# A minibinder against a Sphingomonadaceae protein-disulfide isomerase

The starting design was a helical minibinder of 94 residues that sat against a protein-disulfide isomerase from Sphingomonadaceae, mainly through its helices 2 and 5. All structures and binding outcomes described here were computed, and none was measured.

Target sequence: MRLTLAALLLPVAALAGCNSNTAATNGSTPAPAASAAAAPAGSNWVDTVARTPEGGVRMGNPDAPVKLVEYGSRACPYCAKFDAEGFPALKAGPIAKGTVSYEFREYPVHGSLDLAPILLGKCVDDSIFFPMLDQMMQNQQTLLANVETAQREIAQTLPNGTPNQIATAWAEKLGYIDFVKQRGLPEAKARACLADKGGVDALAKNAAAAEQSYNVAGTPTFLINNKPVAGVNDWAGLKPQLNAAGAGI

Starting binder sequence: SFFFFFFFFFSGDPSEQLKQLIKGYAVEYLFAKNDEEYEKIKKAIREAFEELKKVLPKEKVEKMEKKMEEALEEFKKTKDMSAFVFKIYDILLL

Binder helix 5 lay between a target loop, Tyr107 to Gly111, and the target helix running from Lys197 to Gln212. It placed Phe86 in a largely nonpolar pocket formed by the target's Pro108, Gly111, Leu115, Val200, Leu203 and Ala204. On helix 2, Gln20, Lys23, Val27 and Phe31 faced the surface around target Ala208, Glu211, Gln212 and Ala217.

Each mutant was compared with its parent, the best design at that point. The modelled pose shifted in every mutant, so contacts could also change away from a substitution.

## Helix 1 and the pocket beneath helix 5

Phe2Leu + Leu21Met left predicted affinity about the same, and the starting design remained the parent. Neither binder position made steady contact with the target before or after, which fits the lack of effect.

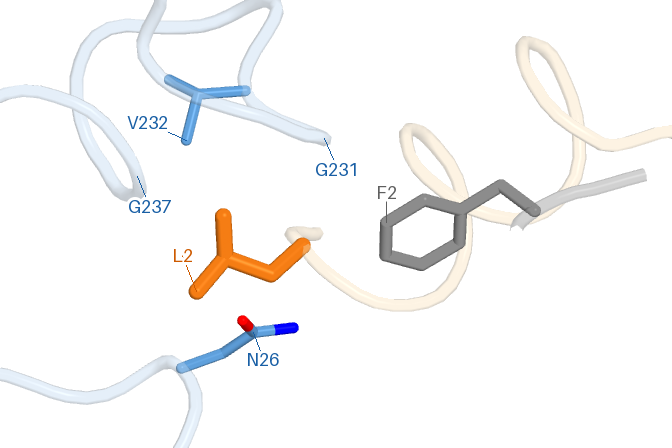
Phe2Leu near target Asn26, Gly231, Val232 and Gly237, with the old binder laid onto the new pose, the old side chain in gray, the new in orange and target residues in blue. Only one of the repeated predictions is pictured each time, with dashes for its possible hydrogen bonds; only those that persist from model to model count as bonds in the text.

Phe2Leu + Phe86Trp weakened predicted binding and was not kept. Position 2 again stayed off the target. Trp86 reached target Ser112 and Pro163 but lost Ala204, while binder Met81 also lost Ala204 and binder Ser82 its hydrogen bond to target Lys197. Since Phe2Leu had appeared in a neutral mutant, tryptophan was the likelier cause, its larger ring perhaps disturbing how helix 5 sat.

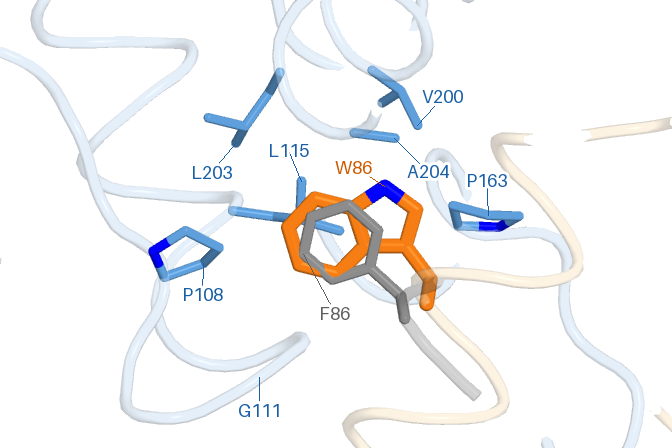
Phe86Trp among target Pro108, Gly111, Leu115, Pro163, Val200, Leu203 and Ala204.

With Phe5Leu + Asp90Glu + Leu93Gly, predicted affinity was lower, and the parent stood. Position 5 had no steady contact in either form. Asp90 had hydrogen-bonded to target Ser112, including its backbone, and Leu93 had rested on target His110. Neither replacement kept these contacts, and binder Phe86 traded target Ala204 for Pro163. Glutamate may have been too long for the Ser112 bonds, and glycine both removes a side chain and destabilizes helices, but these effects could not be separated.

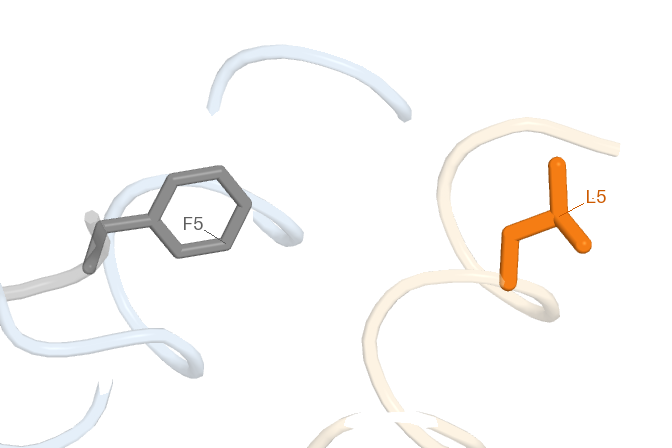
Phe5Leu, with the old binder laid onto the new pose and no target residue near enough to draw.

Phe31Asn + Ser82Ala + Phe86Leu was less likely to bind, by the model, and was set aside. Asn31 only grazed target Gln212, where phenylalanine had covered Ala208 and Gln212. Ala82 could not form serine's hydrogen bonds to target Lys197 and Asp201. Leu86 touched Pro108, Leu115 and Pro163 but no longer reached Gly111, Val200, Leu203 or Ala204. An underfilled pocket is a plausible explanation, although no substitution was isolated.

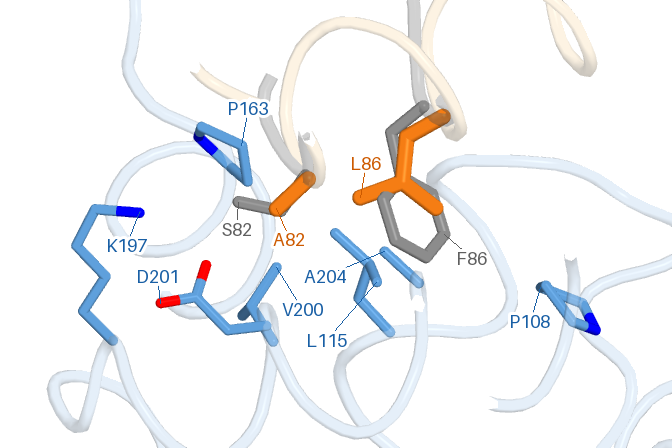
Phe86Leu and Ser82Ala with target Pro108, Leu115, Pro163, Lys197, Val200, Asp201 and Ala204.

## Around target Glu211, the pocket and helix 1

Predicted binding was weaker for Gln20Lys + Tyr89Arg, which was discarded. Lys20 lay against target Ala217 as glutamine had. Arg89 kept tyrosine's packing on target Pro108 and Gly111 and turned its hydrogen bond with Glu211 into a salt bridge. Binder Lys23 also paired with Glu211, while binder Val27 lost target Gln212. The new ion pairs may not have repaid the cost of crowding positive charges together and shielding them from water.

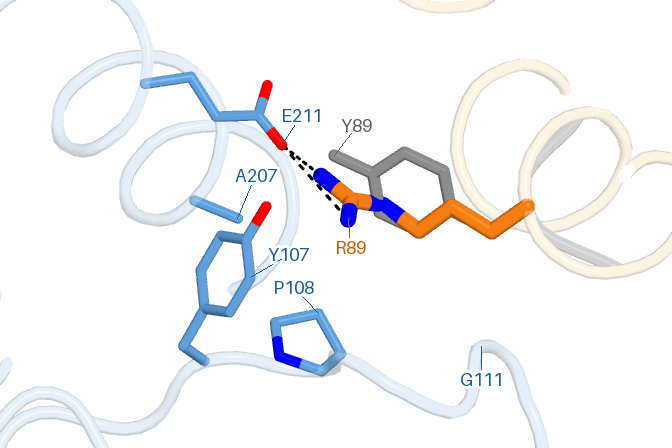
Tyr89Arg beside target Tyr107, Pro108, Gly111, Ala207 and Glu211, with the old binder laid onto the new pose.

Phe6Glu + Gln20Asn + Lys23Gln lowered predicted affinity and was not carried forward. Position 6 remained without steady contact, and the shorter Asn20 scarcely reached target Ala217. Gln23 preserved lysine's hydrogen bond to target Tyr107 and formed another to Glu211. Removing a positive charge beside that glutamate may have mattered, but the contacts did not settle the cause.

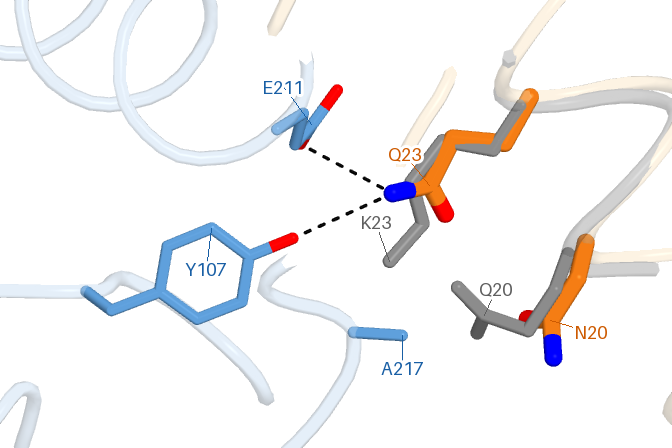
Lys23Gln and Gln20Asn with target Tyr107, Glu211 and Ala217.

The mutant Phe3Asn + Phe86Tyr showed weaker predicted binding, leaving the parent unchanged. Neither residue at position 3 held the target. Tyr86 retained most of the pocket contacts, exchanged Gly111 for Pro163, and hydrogen-bonded to the backbone of target Val200 and Ala204. A buried hydroxyl must give up its water, and these bonds may have been poor compensation, though an effect of Phe3Asn could not be excluded.

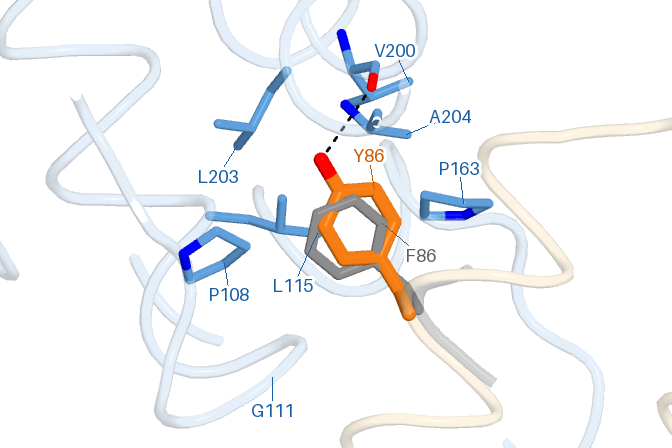
Phe86Tyr among target Pro108, Gly111, Leu115, Pro163, Val200, Leu203 and Ala204.

Phe9Gln made no clear difference to predicted affinity and was not adopted. In these poses, neither the ring nor the polar amide engaged the target steadily.

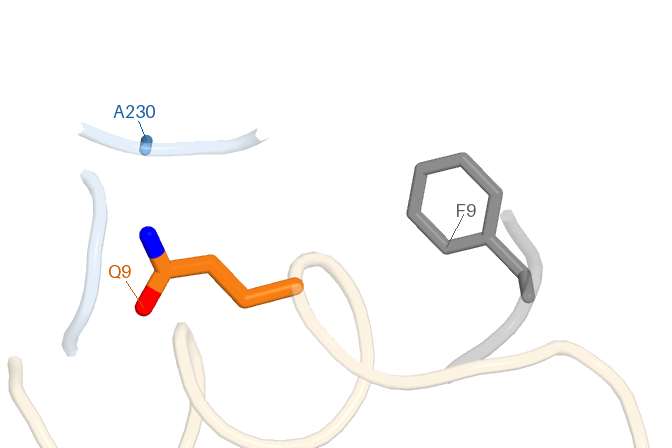
Phe9Gln near target Ala230, with the old binder laid onto the new pose.

## The start of helix 5 and the face of helix 2

Phe6Leu + Ser82Ala + Ala83Thr raised predicted affinity and became the parent. Leu6, like phenylalanine, had no steady contact. Ala82 kept its packing on target Val200 but gave up serine's contacts with Lys197 and Asp201, and Thr83 touched target Pro163 as alanine had. The contacts did not explain the gain, although alanine favors helices more than serine does. The serine's hydrogen bonds were evidently dispensable here, which suggests that the earlier mutant carrying Ser82Ala suffered from its other substitutions.

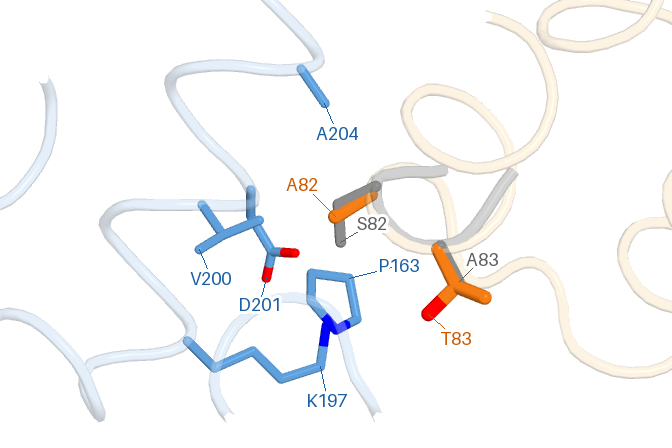
Ser82Ala and Ala83Thr with target Pro163, Lys197, Val200, Asp201 and Ala204.

For Gln20Asn alone, predicted binding was essentially unchanged, and glutamine was retained. Asn20 still packed against target Ala217, while binder Thr83 slipped off Pro163. This tolerance, albeit in a different parent, pointed to Phe6Glu or Lys23Gln as the source of the loss in the earlier triple mutant.

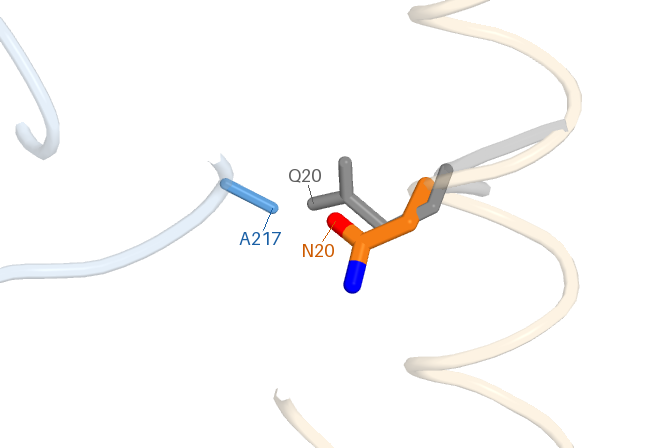
Gln20Asn beside target Ala217.

Val27Ile + Phe31Lys was more likely to bind, by the model, and both substitutions were carried forward. Ile27 met target Ala208, Glu211 and Gln212, as valine did in the parent, and its extra carbon may have fitted that surface more closely. Lys31 merely brushed Gln212 and lost phenylalanine's contact with Ala208. A soluble side chain may suit this edge of the interface, but neither substitution could be credited alone.

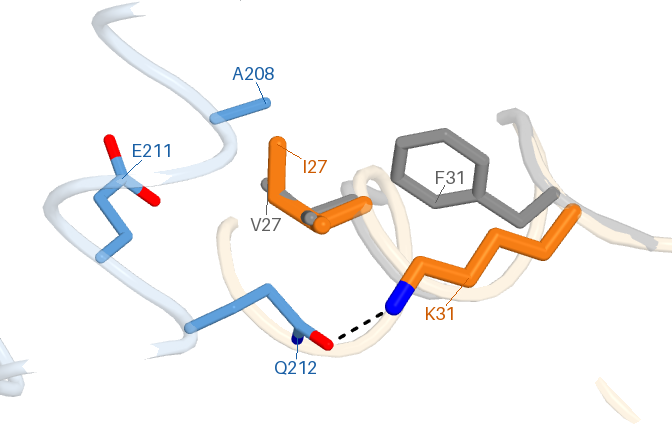
Val27Ile and Phe31Lys against target Ala208, Glu211 and Gln212.

Predicted affinity held level with Asp80Glu, so the parent was kept. In this binder loop, aspartate formed a salt bridge with target Lys197 but lay close to the like-charged Asp201. Glutamate kept the bridge and avoided that approach, suggesting that the repulsion had cost little.

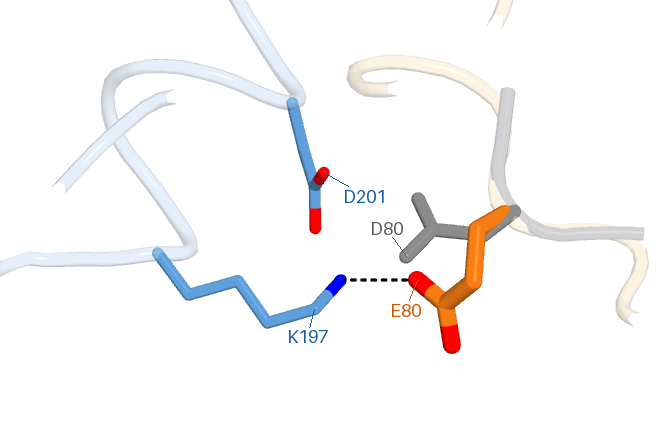
Asp80Glu with target Lys197 and Asp201.

## Between the target loops at Tyr107 and Ala217

Tyr89Phe strengthened predicted binding and became the parent. Removing the hydroxyl ended the hydrogen bond to target Glu211, and the ring now packed on Tyr107 and Pro108 rather than Pro108 and Gly111. Binder Gln20 gained hydrogen bonds to target Glu211, Asn215 and the backbone of Val216, while binder Lys23 lost its packing on Glu211 and Phe86 left Gly111. Position 89 thus seemed to prefer a nonpolar ring, perhaps because it freed Glu211 for Gln20. The earlier arginine, which also engaged Glu211, fitted this reading.

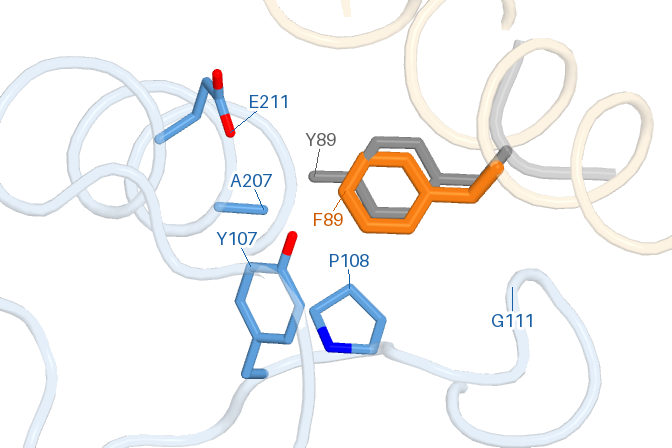
Tyr89Phe beside target Tyr107, Pro108, Gly111, Ala207 and Glu211.

Gln20His + Leu56Glu gave about the same predicted affinity and was not retained. His20 kept the hydrogen bond to target Glu211 and packed on Glu211, Asn215 and Ala217, possibly offsetting the lost bonds to Asn215 and Val216. Position 56, in a binder loop, made no steady contact with either side chain.

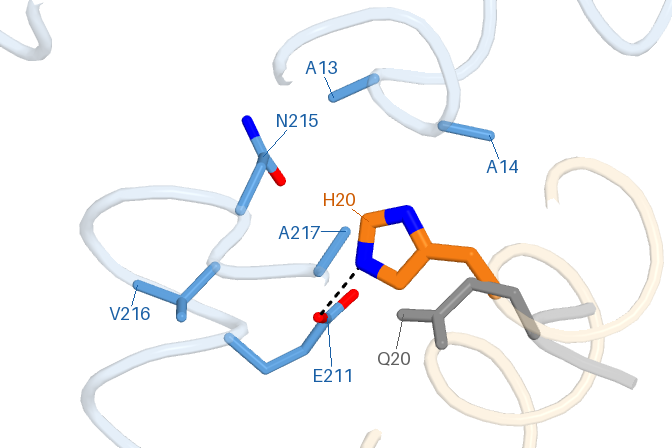
Gln20His with target Ala13, Ala14, Glu211, Asn215, Val216 and Ala217.

## The interface as a whole

The best design carried Phe6Leu + Val27Ile + Phe31Lys + Ser82Ala + Ala83Thr + Tyr89Phe. Its predicted binding was far stronger than that of the starting design, and its interface was modelled with confidence. In this pose binder Phe9 lay on target Ala217 and Gly218, and Phe10 on Asn233, while binder Asp80 no longer bridged to Lys197.

Final binder sequence: SFFFFLFFFFSGDPSEQLKQLIKGYAIEYLKAKNDEEYEKIKKAIREAFEELKKVLPKEKVEKMEKKMEEALEEFKKTKDMATFVFKIFDILLL

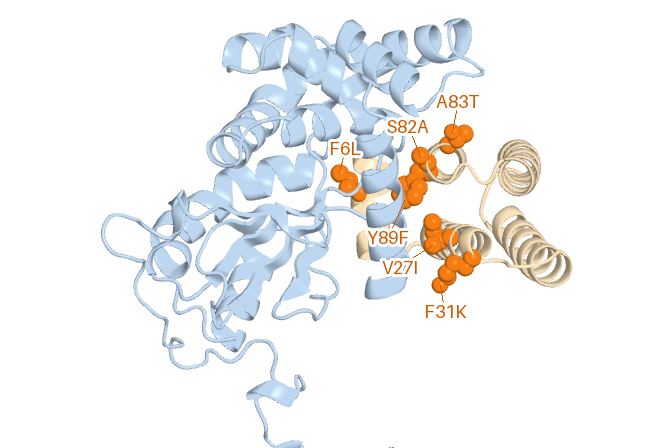
The final complex, with the target in pale blue, the binder in pale orange and side chains that differ from the start as orange spheres.

The predictions favored a nonpolar core on binder helix 5, with Phe86 in the pocket around target Leu115, Val200 and Leu203, Phe89 against Tyr107 and Pro108, and Met81 and Val85 over Ala204. Around that core, they favored keeping the short Asp90 on target Ser112 and Leu93 on His110, and, as part of combined changes, the small Ala82 and Thr83. On helix 2, the favored set was Lys23 bonded to target Tyr107, an aliphatic residue at 27 over Ala208, and a polar hydrogen-bonding residue at 20, with no need for a ring at 31.

The substitutions to avoid, each seen only in combination with others, were a larger, smaller or hydroxylated residue at 86, added positive charge at 20 and 89, loss of the charge at 23, and glutamate at 90 with glycine at 93. Across these models, fitting the nonpolar surface appeared to count for more than adding hydrogen bonds or salt bridges.